Interviewer: A binder must pay for every polar group it strips of water, and this site, on a YkuS family protein from Bacillota, mixes greasy side chains with exposed backbone. How does a nanobody satisfy both?

The target is: MNKRVIIEDSLRNHIKFLKQSGYHIHEVDSLKNTDQLDSFDYDAIVVANSDNIPMDATSFRPGAPIVEASDKTPEEVFNILRGRY

The starting nanobody is: QVQLVESGGGLVQAGGSLRLSCAASGRTDSIALVGWFRQAPGKEREIVGAILWKGGSTYYADSVRGRVTISRDYAQNTVYLQMNSLKPEDTAVYYCAAQRKGGVFTFGPDGPYEYWGQGTQVTVSS

Predicted structure:
Amino acid sequence: MNKRVIIEDSLRNHIKFLKQSGYHIHEVDSLKNTDQLDSFDYDAIVVANSDNIPMDATSFRPGAPIVEASDKTPEEVFNILRGRY
Amino acid sequence: QVQLVESGGGLVQAGGSLRLSCAASGRTDSIALVGWFRQAPGKEREIVGAILWKGGSTYYADSVRGRVTISRDYAQNTVYLQMNSLKPEDTAVYYCAAQRKGGVFTFGPDGPYEYWGQGTQVTVSS
Repeated sequence: MNKRVIIEDSLRNHIKFLKQSGYHIHEVDSLKNTDQLDSFDYDAIVVANSDNIPMDATSFRPGAPIVEASDKTPEEVFNILRGRY
Repeated sequence: QVQLVESGGGLVQAGGSLRLSCAASGRTDSIALVGWFRQAPGKEREIVGAILWKGGSTYYADSVRGRVTISRDYAQNTVYLQMNSLKPEDTAVYYCAAQRKGGVFTFGPDGPYEYWGQGTQVTVSS
């Protein structure tokens, strides 16, 4: 299964782990720039924490899970994505 | 573990405004996101919008965008749905629902909404 994930580019260890696990990664410098999000076809978003989510999140794909990663290891984030999605 | 109670429904004339409240109690520190839904007679339940409990980010369905505002009073554990320019088509039972913290959430209608209120009736007369 080819899962496409938008992830904040600061999460270097999470990005490395997810790429090695077979995920297609779109790195973004900010989730608050919704033009970047609109240009990608994605299944999930991985964000450092909810503070990085724009105040108007209406452009987010409504079915896409959002995972908060700052308090989780790369393996924990992978398990959430694999077990849930 | 979390109880949700809606209030503020009633009869209102078309073009009017109404504010609904969703009071949360119990283990409110376990809430990630609150959504507002509505269901008209004979129709499927639909999302109106949602708000992140802590950060306040909002999502609105296309059908209501520009006419509603979701906000929260974090200190009182209450989420509000302000509805303006009401139409007879807005007549429905309105529900609030919550997604629990669990490392993942979604803004759309298919998220893991675990707790539901009993609903409050809004009737918009022409």

Designer: Its CDR2 lies along target residues Ile53 to Thr58, while CDR3 follows the stretch from Phe60 to Glu68 and reaches Ile80 and Tyr85. Numbering is sequential along each chain, not by an antibody scheme. All structures and outcomes here are computed, so real binding may differ.

Interviewer: Call the best design so far the template. The first trial puts tyrosine in place of Ser57 and tryptophan in place of Phe105. The serine hydrogen-bonds to the target backbone at Ile53 and Pro54; the phenylalanine contacts target Ile53, Ile66 and Glu68. What happens to recognition?

Designer: Predicted recognition suffers badly. Both rings find contacts, but the binder's Thr58 loses its backbone bonds to target Met55 and Ala57. The added bulk may displace CDR2.

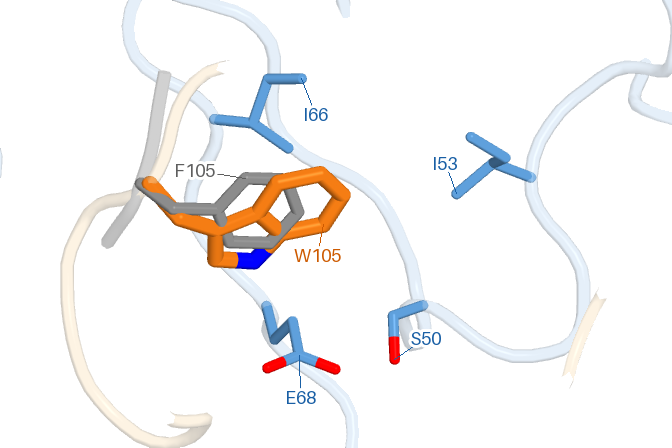
Tryptophan in place of Phe105 near target Ser50, Ile53, Ile66 and Glu68, with the old side chain gray, the new orange and target residues blue. These views use one predicted model apiece and draw its polar contacts as dashes; a bond that most other predictions lack is treated as absent in the text.

Interviewer: Next come threonine in place of Leu52, which touches target Ile53, and histidine in place of Phe107, which nestles among target Ile53, Ala57, Phe60 and Ile66. In which direction do they push binding?

Designer: Steeply downward, in the prediction, with no reliable placement on the target. Both mutations bring polarity to a greasy patch, which is probably costly.

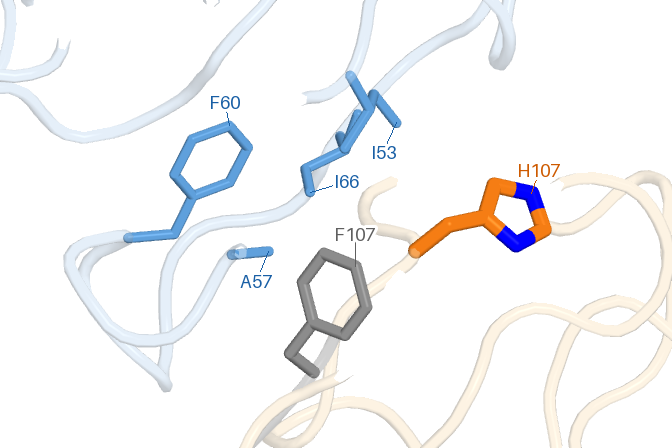
Histidine in place of Phe107, overlaid on the template's pose, with target Ile53, Ala57, Phe60 and Ile66.

Interviewer: In CDR3, Gly103 pairs its backbone with target Glu68. Should isoleucine in place of Gly103 be avoided?

Designer: Yes, predicted binding drops sharply and the pose becomes uncertain. A side chain branched so close to the backbone may not suit the loop's shape.

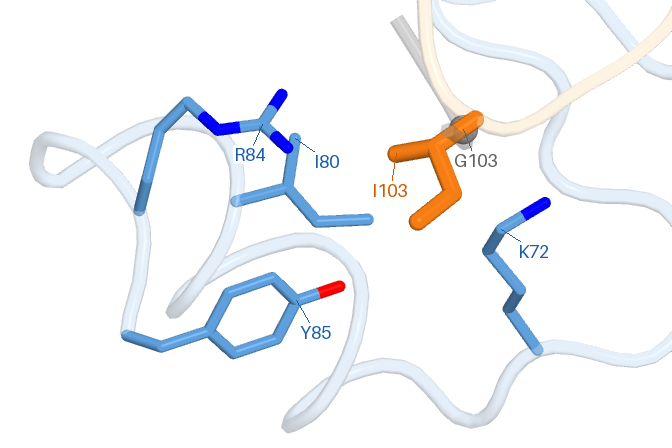
Isoleucine in place of Gly103, with target Lys72, Ile80 and Tyr85.

Interviewer: Take valine in place of Gly103, with tyrosine in place of Phe105, the ring beside target Ile66. Tighter or looser?

Designer: Much looser, as modelled, without a convincing pose. Valine branches like isoleucine, though the tyrosine hydroxyl could also contribute.

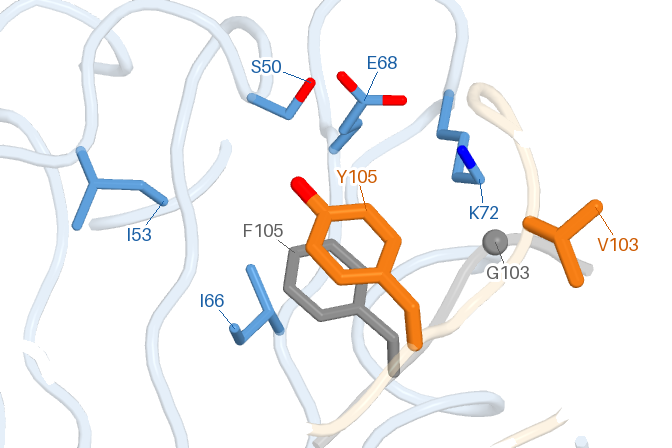
Valine in place of Gly103 and tyrosine in place of Phe105, with target Ile53, Ile66 and Glu68.

Interviewer: How does recognition respond to proline in place of Gly103, plus lysine in place of Thr106, which only grazes target Pro62 to Pro65?

Designer: Predicted recognition improves, and this becomes the template. Pro103 gives up the Glu68 bond but rests against target Ile80 and Tyr85, and Lys106 lies on target Pro65. The binder's Val104 lets go of target Val67 and Ile80. Proline may stiffen the loop usefully, but the credit cannot be divided.

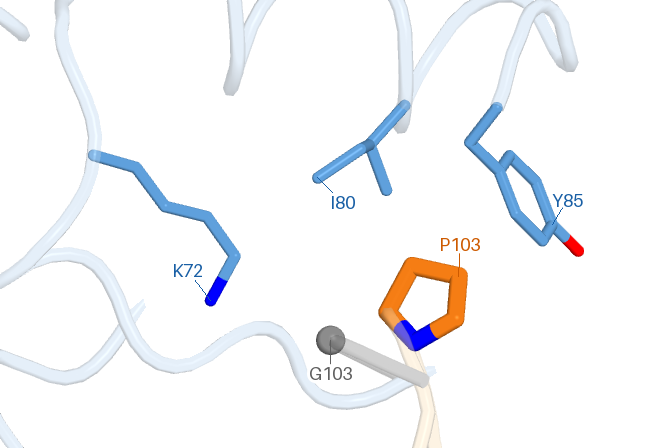
Proline in place of Gly103, with target Lys72, Ile80 and Tyr85.

Interviewer: Which way does binding move with valine in place of that Pro103, and isoleucine in place of Leu52, beside target Ile53?

Designer: Far downward, by the prediction. Both new residues keep the old partners, yet the binder's Ser57 and Thr58 lose hydrogen bonds. Loop shape may matter more than greasiness.

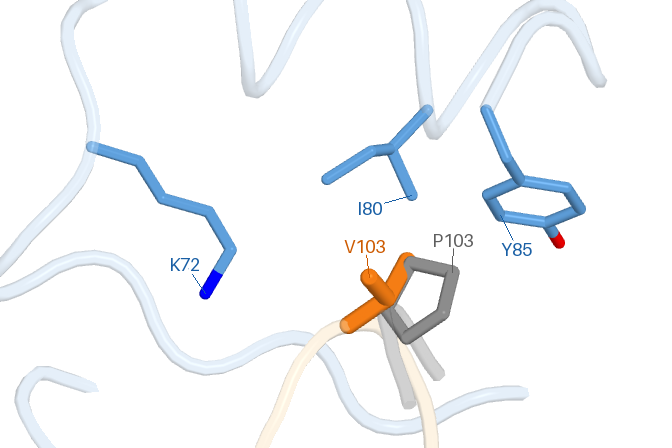
Valine in place of Pro103, with target Lys72, Ile80 and Tyr85.

Interviewer: In CDR2, Gly56 skims target Met55, and Thr58 bonds to the backbone of target Met55 and Ala57. Should we avoid serine in place of Gly56 with valine in place of Thr58?

Designer: Yes, modelled binding falls heavily. Ser56 finds no lasting partner, and Val58 bonds to the target's Thr58 instead. The pairing seems to slip, perhaps because the turn needs its glycine.

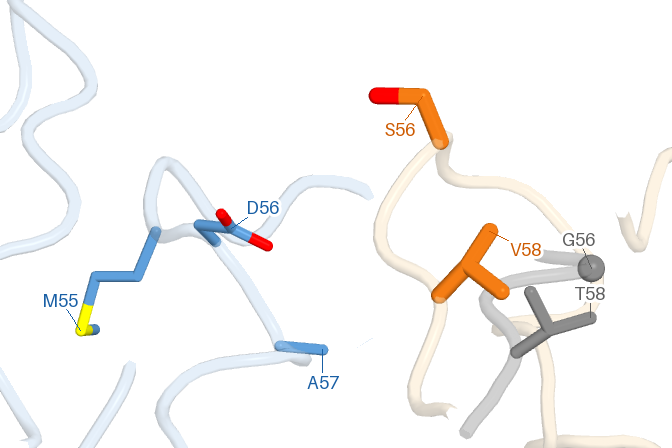
Serine in place of Gly56 and valine in place of Thr58, with target Met55, Asp56 and Ala57.

Interviewer: Tighter or looser with threonine in place of both Pro103 and Phe105, which cover target Ile80 and Tyr85, and Ile53 and Ile66, respectively?

Designer: Far looser is the prediction, with no dependable pose. Small polar side chains probably cover those surfaces poorly.

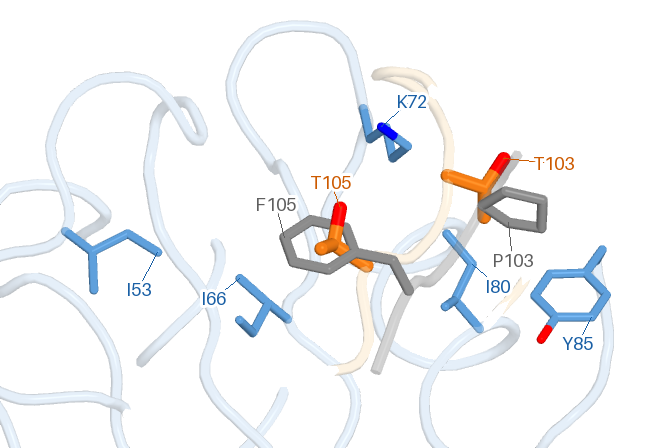
Threonine in place of Pro103 and Phe105, with target Ile53, Ile66, Ile80 and Tyr85.

Interviewer: Help me understand isoleucine in place of Leu52 with phenylalanine in place of Ser57. Both originals contact target Ile53.

Designer: Predicted recognition suffers greatly, and no clear pose emerges. Phenylalanine lacks serine's hydroxyl and may crowd the target loop, though Ile52 could share the blame.

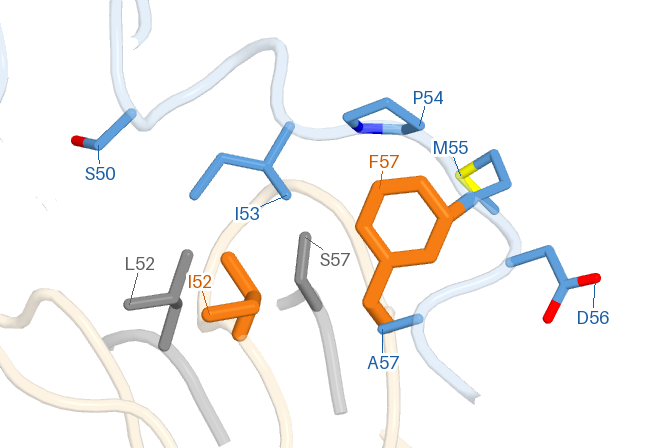
Isoleucine in place of Leu52 and phenylalanine in place of Ser57, with target Ile53, Pro54 and Met55.

Interviewer: The binder's Asp110 hardly reaches target Pro62 and Gly63. Where does glycine in place of Asp110 push binding?

Designer: Sharply downward in the model, leaving the pose unresolved. The contacts don't explain it; aspartate may support CDR3's own shape.

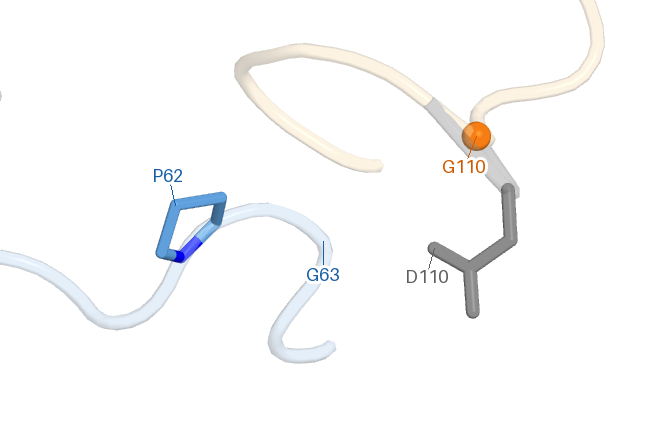
Glycine in place of Asp110, with target Pro62 and Gly63.

Interviewer: Should we avoid asparagine in place of that same Asp110, combined with tryptophan in place of Phe105, against target Ile53 and Ile66?

Designer: Yes, expected binding drops steeply, with no trustworthy pose. The larger ring or the lost charge could be responsible.

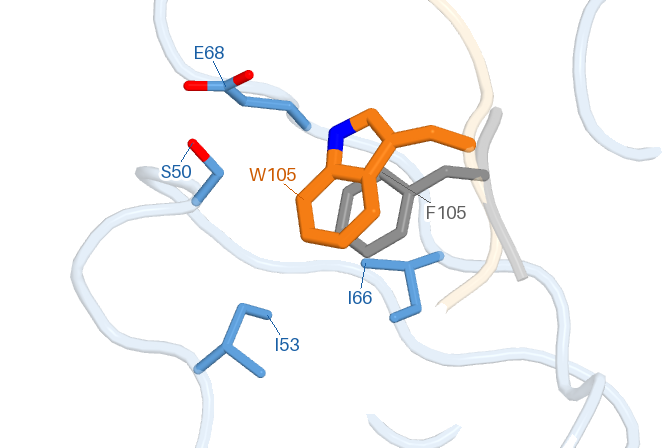
Tryptophan in place of Phe105, with target Ser50, Ile53, Ile66 and Glu68.

Interviewer: Now threonine in place of Ser57 and aspartate in place of Thr58, both of which bond to the target backbone between Ile53 and Ala57. Tighter or looser?

Designer: Much looser, computationally, and the binder has no settled position. The extra methyl may crowd the loop, or target Asp56 may repel the new charge.

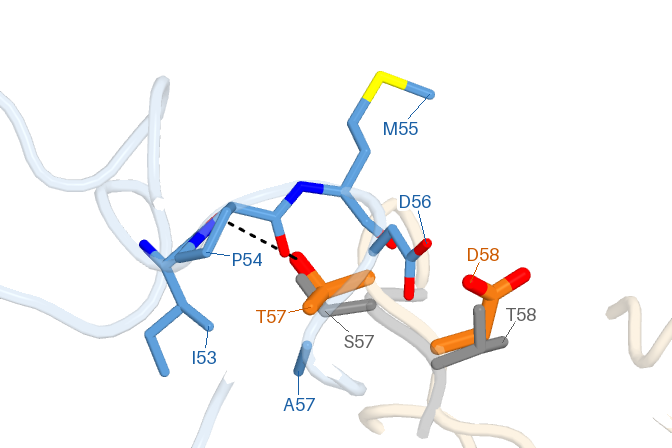
Threonine in place of Ser57 and aspartate in place of Thr58, with target Ile53 to Ala57.

Interviewer: What about recognition with isoleucine in place of Thr58, the partner of target Met55 and Ala57, and arginine in place of Lys106, on target Pro65?

Designer: It is predicted to suffer badly. Arg106 keeps Pro65 and bonds to the backbone of target Gly63, but Ile58 loses the backbone pairing. The new bond apparently cannot compensate.

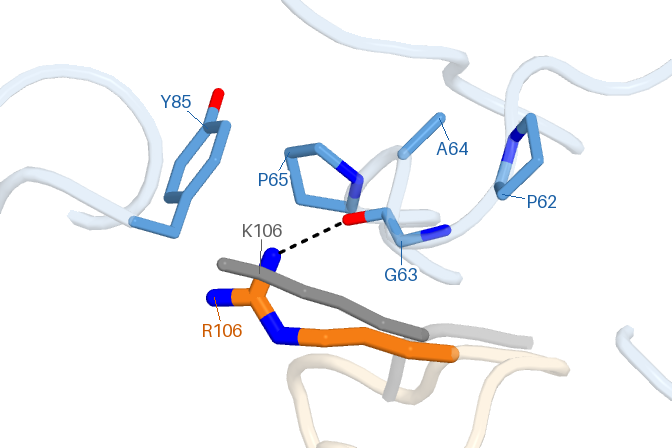
Arginine in place of Lys106, with target Pro62 to Pro65 and Tyr85.

Interviewer: Which direction for isoleucine in place of Thr58 again, now with threonine in place of Gly55, which brushes target Met55?

Designer: Upward, in the prediction, and both mutations enter the template. Ile58 retains the backbone bonds to target Met55 and Ala57, while Thr55 lightly touches target Ser50, Asp51 and Met55. Isoleucine's effect seems to depend on its company, and on whether that pairing survives.

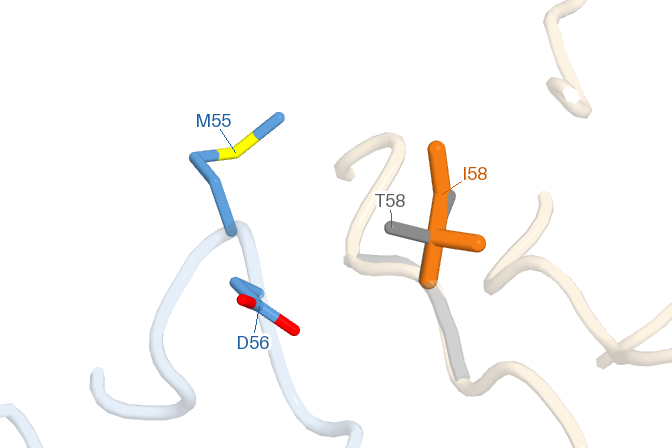
Isoleucine in place of Thr58, with target Met55 and Asp56.

Interviewer: Should we avoid leucine in place of Ser57, with its bonds to target Ile53 and Pro54, alongside methionine in place of Gly108, whose backbone pairs with target Pro62?

Designer: Yes, predicted binding plunges and the pose is doubtful. Both positions approach the target backbone closely and probably have little spare room.

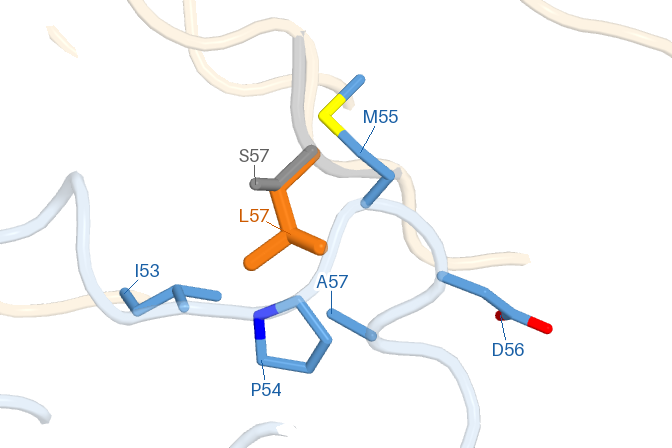
Leucine in place of Ser57, overlaid on the template's pose, with target Ile53 to Ala57.

Interviewer: Tighter or looser with leucine in place of that Gly108, and glutamate in place of Tyr59, which leans on target Thr58 and Pro62?

Designer: Far looser, as computed, again with no credible pose. Glutamate removes an aromatic face, and leucine may obstruct the backbone pairing.

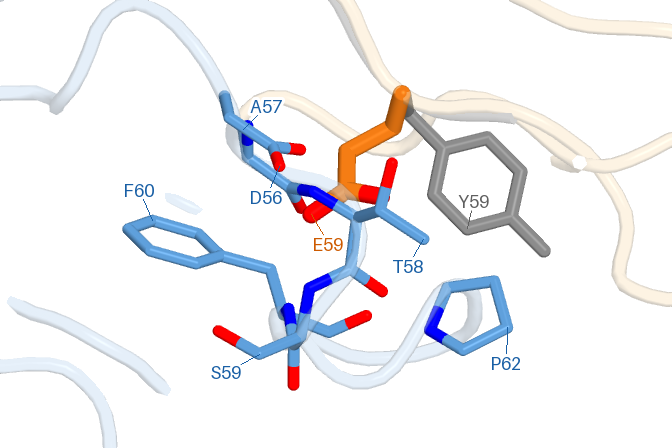
Glutamate in place of Tyr59, overlaid on the template's pose, with target Thr58, Phe60 and Pro62.

Interviewer: The binder's Val104 and Lys106 both touch target Pro65. How does recognition fare with arginine in place of Val104 and threonine in place of Lys106?

Designer: Predicted recognition looks essentially the same, so the template stands. Arg104 contacts target Pro65 and Ile80, bonding to the latter's backbone, and Thr106 meets target Gly63. Either both positions are tolerant or the effects cancel.

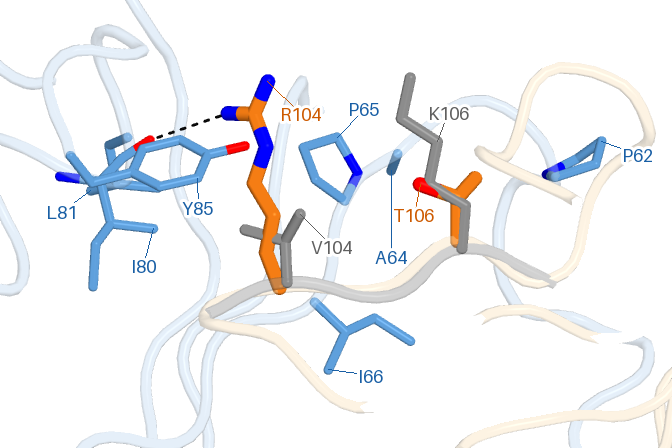
Arginine in place of Val104 and threonine in place of Lys106, with target Pro62, Pro65 and Ile80.

Interviewer: Where does glycine in place of Phe107, the ring among target Ile53, Ala57, Phe60 and Ile66, send binding?

Designer: Far downward, the model suggests, with no secure pose. This lone mutation likely leaves a hydrophobic hollow empty.

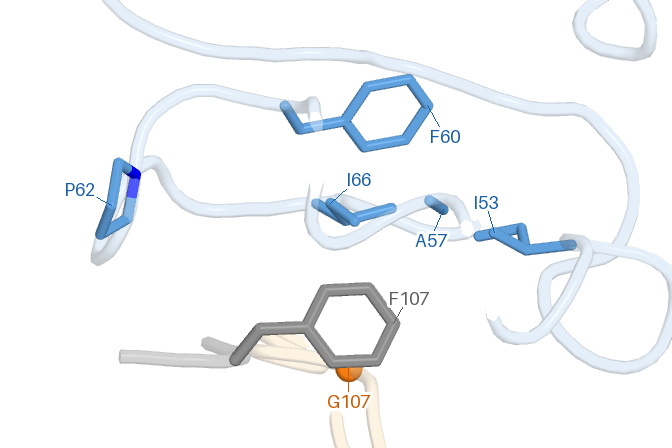
Glycine in place of Phe107, with target Ile53, Ala57, Phe60 and Ile66.

Interviewer: Should serine in place of Val104, beside target Pro65, be avoided?

Designer: No, it boosts predicted binding and is kept. Ser104 makes only glancing contact with target Pro65 to Val67 and Ile80. The binder's Lys106 gains target Gly63, while its Phe105 leaves target Ile53. These shifts don't clearly explain the gain.

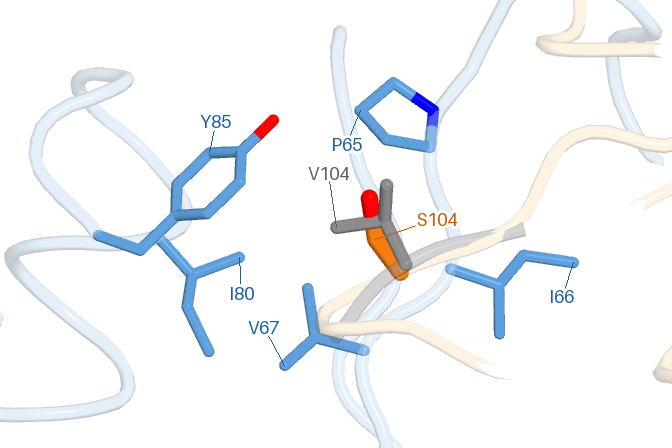
Serine in place of Val104, with target Pro65, Ile66, Val67, Ile80 and Tyr85.

Interviewer: Which design is best overall?

Designer: That one, carrying Thr55, Ile58, Pro103, Ser104 and Lys106. It is predicted to bind far better than the start, with a confidently modelled interface.

Its sequence is: QVQLVESGGGLVQAGGSLRLSCAASGRTDSIALVGWFRQAPGKEREIVGAILWKTGSIYYADSVRGRVTISRDYAQNTVYLQMNSLKPEDTAVYYCAAQRKGPSFKFGPDGPYEYWGQGTQVTVSS

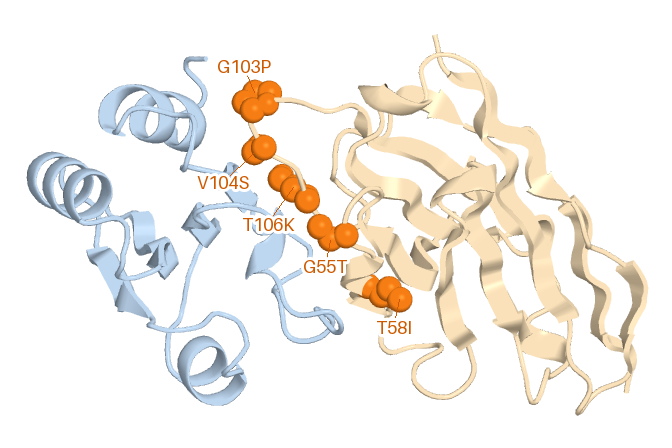
The final complex, target pale blue and binder pale orange, with side chains that differ from the start as orange spheres.

Interviewer: So what does this target want?

Designer: The predictions favor backbone pairing supported by well-fitted rings. Binder position 58 pairs with target Met55 and Ala57, Phe105 with target Ile66, and Gly108 with target Pro62. The binder's Phe107 covers target Ala57, Phe60 and Ile66, its Pro103 meets target Ile80 and Tyr85, and its Leu52 and Tyr59 add hydrophobic contact. On the binder, small polar residues suit 57 and 104, Thr55 and Ile58 work as a pair, and lysine or threonine can serve at 106.

The predictions argue against isoleucine, valine or threonine at binder position 103, and against removing Phe107 or Asp110. Bulk at 57 or 108 and replacements for Leu52 or Phe105 also look risky, though those were only tried alongside other mutations.